The chemical problem at this site on a flavodoxin domain-containing protein from the Terrabacteria group is how to cover exposed hydrophobic side chains while accommodating the polar and positively charged groups among them. Nothing here comes from a binding experiment: every structure and every effect is a prediction.

Target sequence: MKTAIVYYSQHHGNTKKLLDAIAIVDDVTLIDVTKHTAYDLNEFNLIGFASGIYFQKFSKKVLDFAKNNLPFNKKVFFIYTCGIKFPSYTVAIRAVVKEKNADIVGEYGCPGFDTFGPFKIVGGIRKGRPNENDIAKAVQFFRGILK

Starting minibinder, 66 residues: QEEIKFQVIFGVLLLLAALEEGFKFNEEKAEQFIEEFLKARDEFSEKDKEEMRKLLKKYFKKILSQ

The two are predicted to dock like this:
């Protein structure tokens, strides 16, 4: 299964921590949307979208990348980090990939150190997250969808 | 109107998450928390933000007094 993960990870590197661990144990192409606005994804059988949560959804850069670059009929999955998990966080990215008739094979959301917006008033929430267990669960999640 | 209620509920849930982690709020920090929340809502008019502010202050005061 040839896999790419398209990602945005800027603040504390929370999402990148998960992806680096996955890339260590499996042959995955990591695509940074701050460096690529276009990429030929046709060679990949499985395409991940990974982001922190901004304004209650995935990064606009990831959403735009998916809209403009995702081929039809691919298997997709999502990875996200957030201060607080809500089911609505994947609504926008799910809508984008459904327009491409994608097969959504899973999602993994985990806590991450979050100083965005109001949480900076308390010096951040979820300090120390993602931790080793969160990272191990991300790898386990990814390995599970390869089967 | 329903979007304003949703945002107010979301703001209250963010406060509750901070309290669950043991952070303490005085009146000044509660007001700063609300203002930072509203800064992230640029898609709303200043009139709508003022309505959200009033509701958030009301609910924060009630929650923090318990």

The binder's first helix runs past target Q56, I84, F86 and F119 and reaches I125 and R126. Its second helix lies against the short target helix spanning P118 to V122. All replacements are in the binder, and each mutant is built on, and compared with, the best design so far.

F6V+Q32L+F33Q comes out far behind the start in the prediction. Binder F6 only grazes target Q56, but in helix 2, Q32 touches target I121 and F33 covers P118, F119 and I121. The mutant cannot be placed reliably on the target. Putting a polar amide on that hydrophobic patch is a plausible cause, though the three effects cannot be separated.

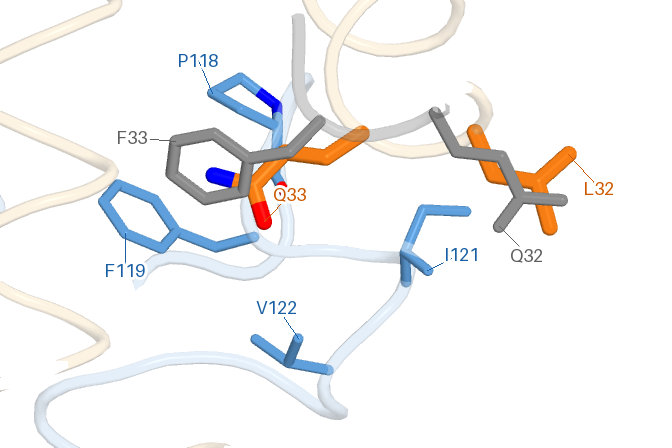
F33Q and Q32L beside target P118, F119, I121 and V122, with old side chains gray, new ones orange and target residues blue. The close-ups each come from a single predicted structure, whose polar contacts are dashed; the description keeps to bonds found in a majority of the models.

E36W ranks far lower. In helix 2, binder E36 lies along target G117, P118, K120 and I121 and forms a salt bridge with K120. Tryptophan removes the charge and adds a bulky ring, and either could explain why no dependable binding mode emerges.

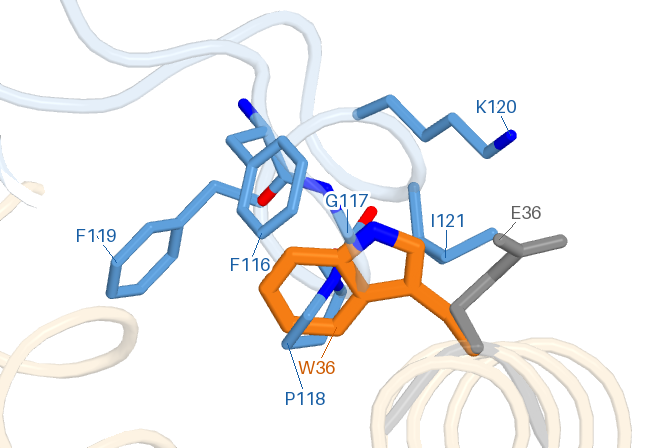
E36W laid onto the earlier design's pose, with target residues F116 through I121.

F23H leaves the ranking about where it was. In the loop after binder helix 1, histidine keeps the phenylalanine's contact with target V122 and also reaches I125. A smaller, more polar ring seems acceptable here, but the replacement is not kept.

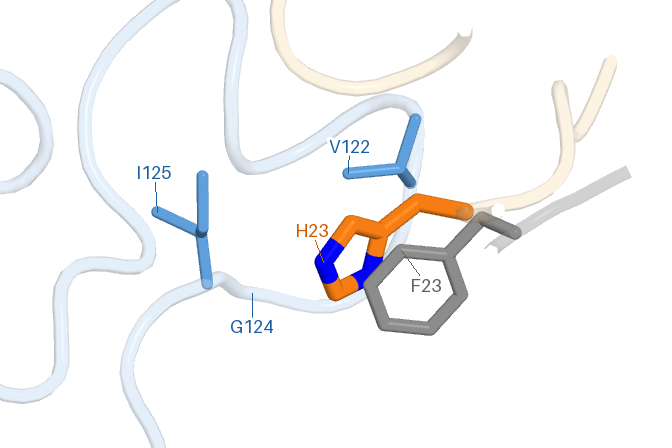
F23H near target V122, G124 and I125.

F23Y+F25Y+E36D falls far behind, with no trustworthy model of the complex. Both binder loop phenylalanines originally touch target V122, and each gains a hydroxyl that may be awkward to bury. Aspartate keeps the charge of E36 but is one carbon shorter, so it may reach target K120 less easily. Any of these could be responsible.

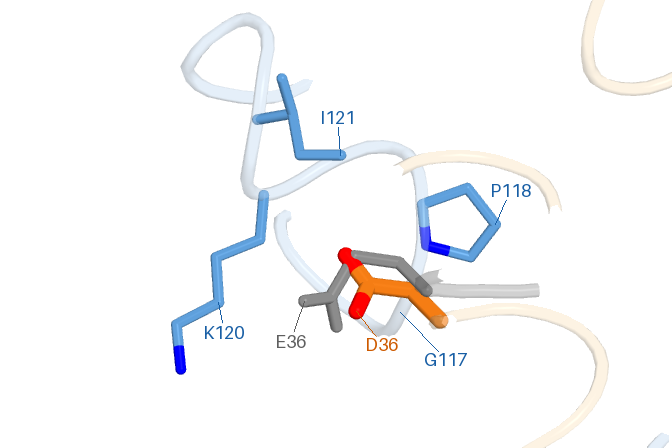
E36D with target G117, P118, K120 and I121.

F10D+L13E+E36R also ranks far lower, and its position on the target is uncertain. In helix 1, F10 and L13 both rest against target F86, with F10 also meeting Q56. The mutant offers that aromatic ring two carboxylates and puts a positive charge where target K120 had an acidic partner. Both look unfavorable, but their shares are unknown.

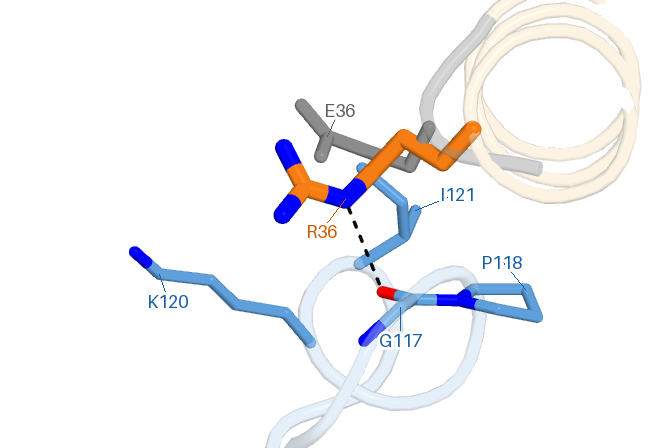
E36R beside target G117, P118, K120 and I121.

L13V comes out roughly level with the start. Valine still touches target F86, and binder F10 picks up a contact with target Y89. Position 13 apparently does not need the full length of leucine, although shortening it brings no clear benefit.

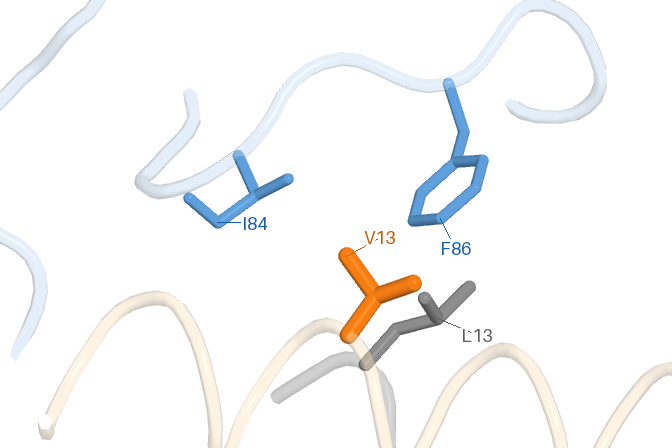
L13V next to target I84 and F86.

F33N drops far down the ranking, so the start remains the best design so far. A small amide takes the place of the ring covering target P118, F119 and I121, and the prediction no longer settles on a complex. Since this replacement comes alone, it is more direct evidence that the patch needs a substantial hydrophobic partner.

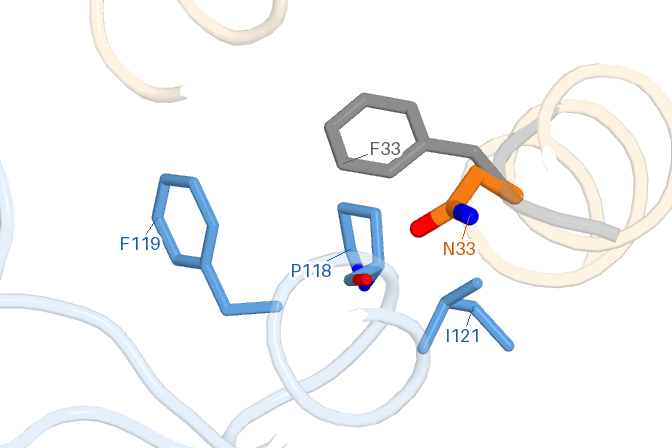
F33N laid onto the earlier design's pose, with target P118, F119 and I121.

R41E comes out ahead and is carried forward. In the loop after binder helix 2, arginine hardly reaches target Q56, whereas glutamate hydrogen-bonds to it. Neighboring binder D42 gains contact with target F55 and a salt bridge to K57, and binder F10 meets target Y89. Reversing the charge probably makes this loop a better match for a surface carrying a lysine.

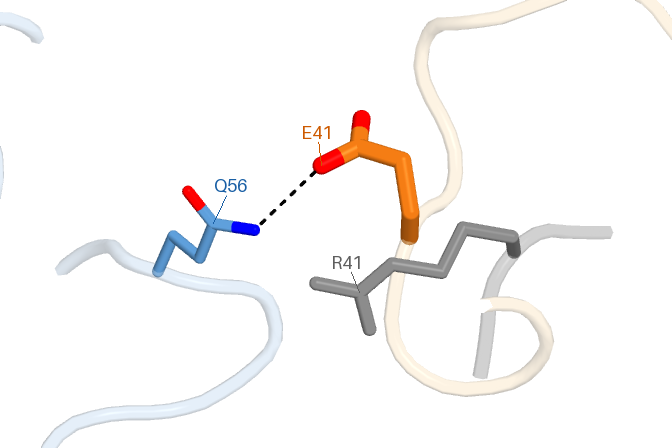
R41E and target Q56.

F10Y ranks higher again and joins R41E in the best design so far. Tyrosine preserves the ring's contacts with target Q56, F86 and Y89 and adds a hydrogen bond to Y89, while binder A40 gains contact with target F116. The likely advantage is that the hydroxyl finds a partner at no cost in aromatic packing.

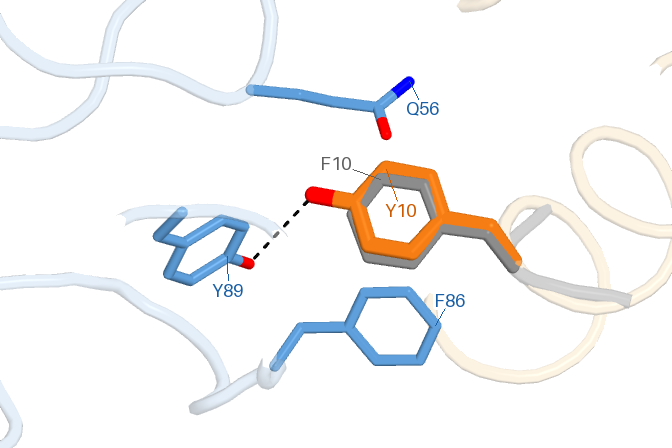
F10Y among target Q56, F86 and Y89.

A18L+F33M+E36N lands far behind and yields no reliable placement. Binder A18, in helix 1, only brushes target I125 and is now enlarged. Meanwhile, a flexible methionine replaces the ring against target P118 and F119, and asparagine removes the charge that pairs with target K120. This mutant alone cannot show which matters most.

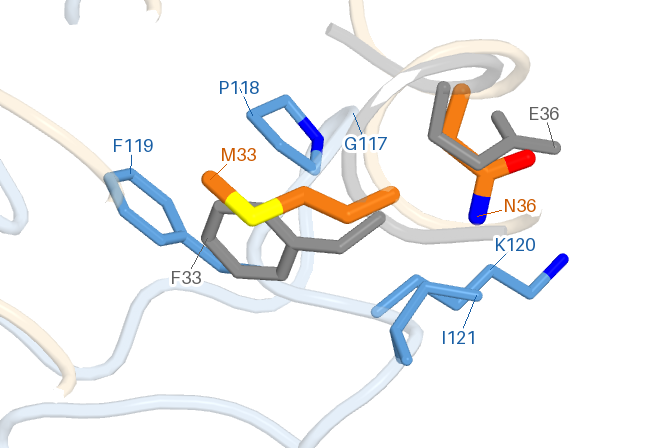
E36N and F33M with target residues G117 through I121.

F23H+Q32A+Y59E moves ahead in the prediction, and all three replacements are kept. H23 retains contact with target V122 and hydrogen-bonds to the backbone of G124. A32 still touches target I121, while position 59, in binder helix 3, has no persistent target contact before or after. The new hydrogen bond is an attractive explanation, but F23H alone was neutral in the starting design, so the gain belongs to the combination.

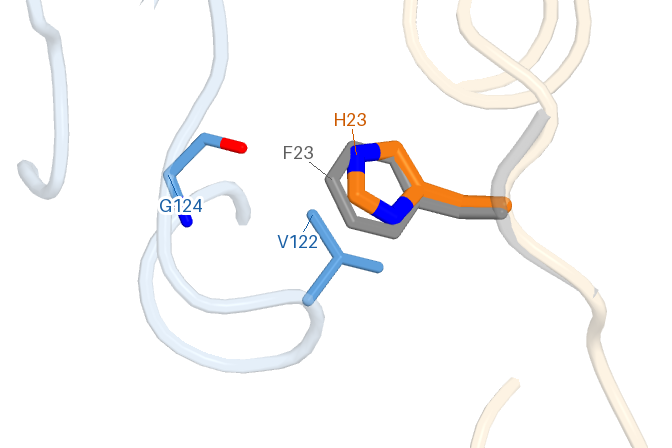
F23H beside target V122 and G124.

A40E ranks lower. At the end of binder helix 2, alanine touches target F116, and glutamate extends to F55 and G117 as well. However, binder D42 loses its contacts with target F55 and K57, and binder K39 comes close to the like charge of target K120. Those costs, along with an acid beside aromatic rings, may outweigh the added contacts, including a hydrogen bond from binder H23 to the target V122 backbone.

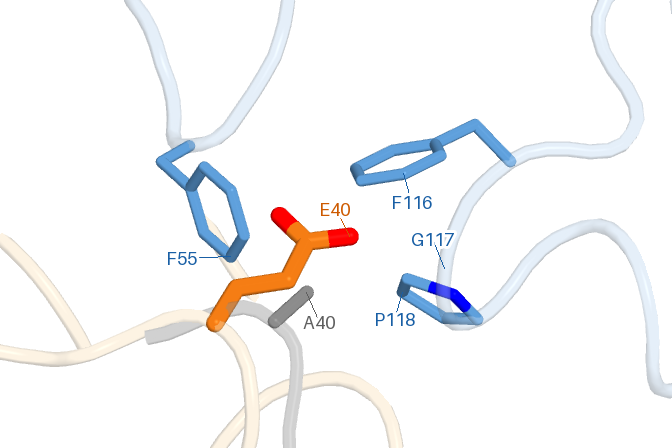
A40E with target F55, F116, G117 and P118.

With Y10Q, the design comes out far behind. Glutamine keeps contact with target F86 but gives up Q56 and Y89, including the hydrogen bond. Binder F6, D42 and E43 also lose their respective contacts with target F86, F55 and K57, and new contacts from binder L14, A17 and H23 do not compensate. Hydrogen-bonding ability seems insufficient here without the ring.

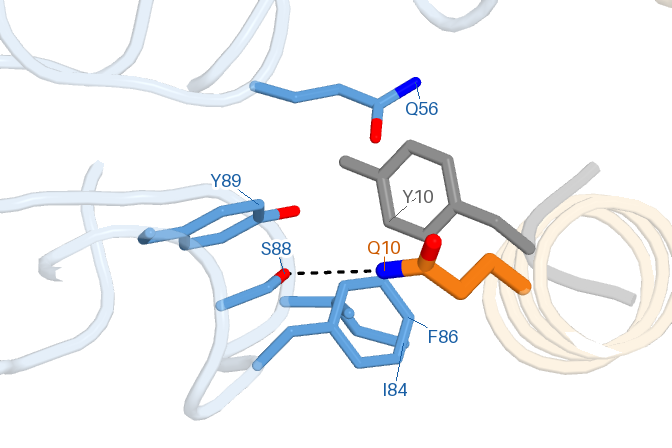
Y10Q among target Q56, I84, F86, S88 and Y89.

A18L by itself ranks far lower. Where alanine scarcely meets target I125, leucine contacts F119, V122 and I125, which looks appealing. Yet binder E21 and H23 lose their hydrogen bonds to the target backbone at R126 and G124, and binder F6 leaves target F86. The larger side chain probably acts as a wedge between surfaces that need to sit close together.

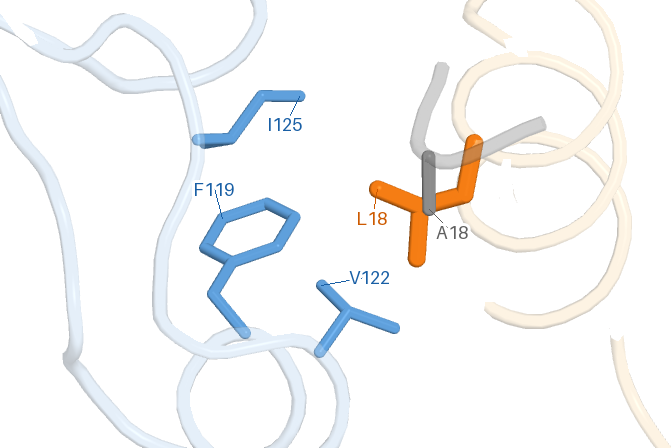
A18L facing target F119, V122 and I125.

E21D+A40E+D42P falls behind. In helix 1, the shorter D21 keeps contact with target I125 and the hydrogen bond to the R126 backbone, but loses the salt bridge to R126. E40 adds contact with target F55, while P42 gives up the aspartate's contacts with target F55 and K57. Losing two salt bridges may hurt, though A40E already ranks lower on its own.

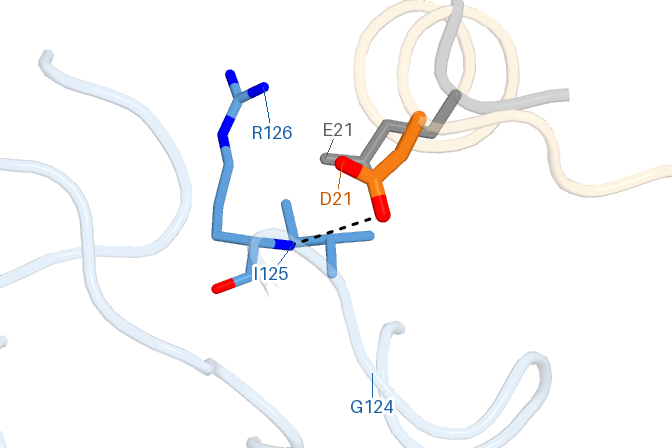
E21D near target G124, I125 and R126.

F37Y makes little difference to the ranking and is not adopted. Either ring in binder helix 2 rests against target P118. Binder Y10 gains contact with target I84 and binder A40 with target F55, while binder D42 loses target F55 and K57, so the gains and losses may simply cancel.

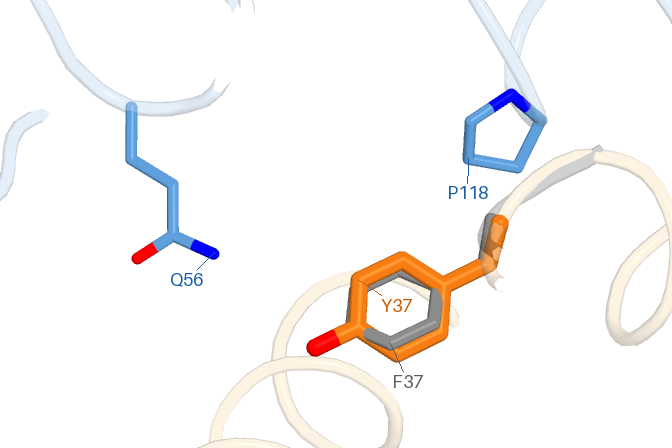
F37Y with target Q56 and P118.

E21L comes out far behind. Leucine lies against target I125 and R126, but its side chain can form neither the salt bridge nor the backbone hydrogen bond that glutamate makes with R126. The bond from binder H23 to target G124 disappears too, as does the contact of binder F6 with target F86. This edge of the site appears to need polar anchoring as well as cover.

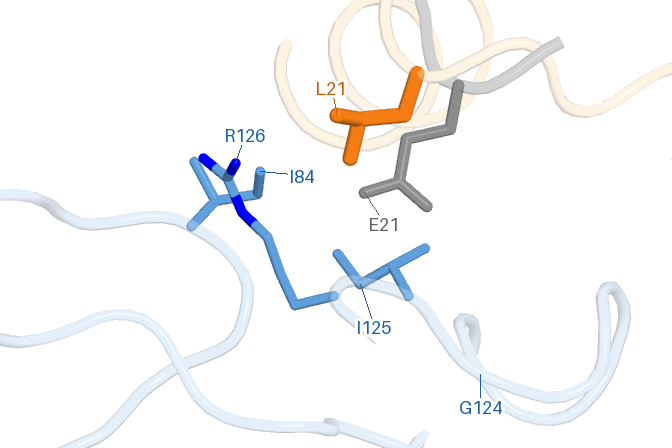
E21L with target I84, G124, I125 and R126.

Q1N+L13E+D42P ranks higher and becomes the best design so far. Binder position 1 makes no lasting target contact in either form. E13 only skims target I84 and F86, where leucine sat against F86, and P42 touches target F55 but lacks the salt bridge to K57. These contacts do not explain the gain. Proline might stiffen the loop, but none of the three replacements is tested alone.

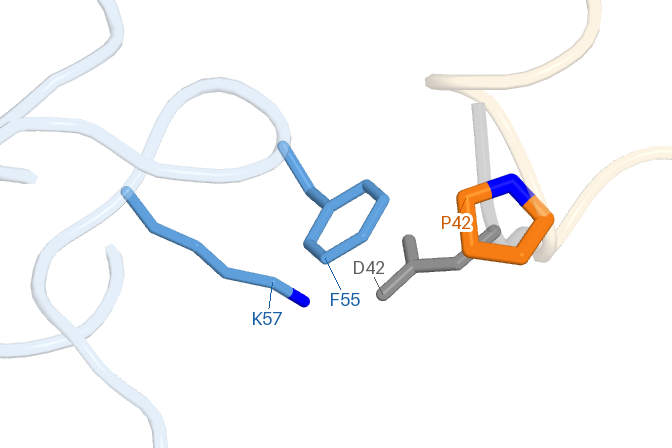
D42P beside target F55 and K57.

L15F ranks about the same and is left out. Neither side chain at this helix 1 position engages the target consistently, which fits the lack of change, although binder K29 loses a contact with target V122.

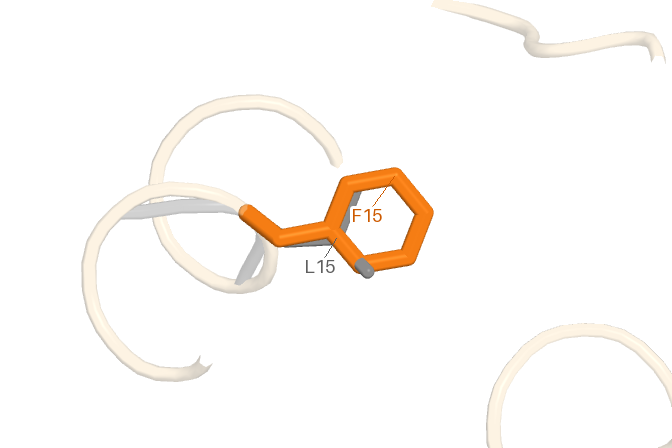
L15F, with no target residue close enough to be drawn.

The best design overall carries Q1N+F10Y+L13E+F23H+Q32A+R41E+D42P+Y59E. It ranks far higher than the start, and its interface is predicted with confidence.

Final sequence: NEEIKFQVIYGVELLLAALEEGHKFNEEKAEAFIEEFLKAEPEFSEKDKEEMRKLLKKEFKKILSQ

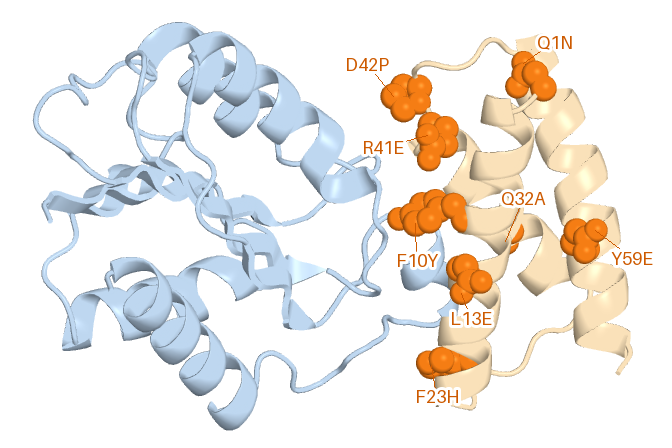
The whole final complex, with the target pale blue, the binder pale orange and side chains that differ from the start as orange spheres.

For this target, the predictions favor two aromatic anchors on the binder: a tyrosine at position 10 that lies against target F86 and hydrogen-bonds to Y89, and a phenylalanine at 33 over target P118, F119 and I121. Binder L14, F25 and F37 supply the surrounding hydrophobic contacts. Around these, the favored design has glutamates at 21 for target R126, at 36 for target K120 and at 41 for target Q56. Binder positions 13, 23 and 37 allow some variation, with histidine at 23 able to bond to the target backbone.

The predictions also favor keeping alanine at binder positions 18 and 40, where the larger residues tried add contacts but disturb others. The things to avoid are trading either aromatic anchor for a polar amide, replacing the acids at 21 or 36 with hydrophobic side chains, and adding bulk at the expense of existing hydrogen bonds and salt bridges.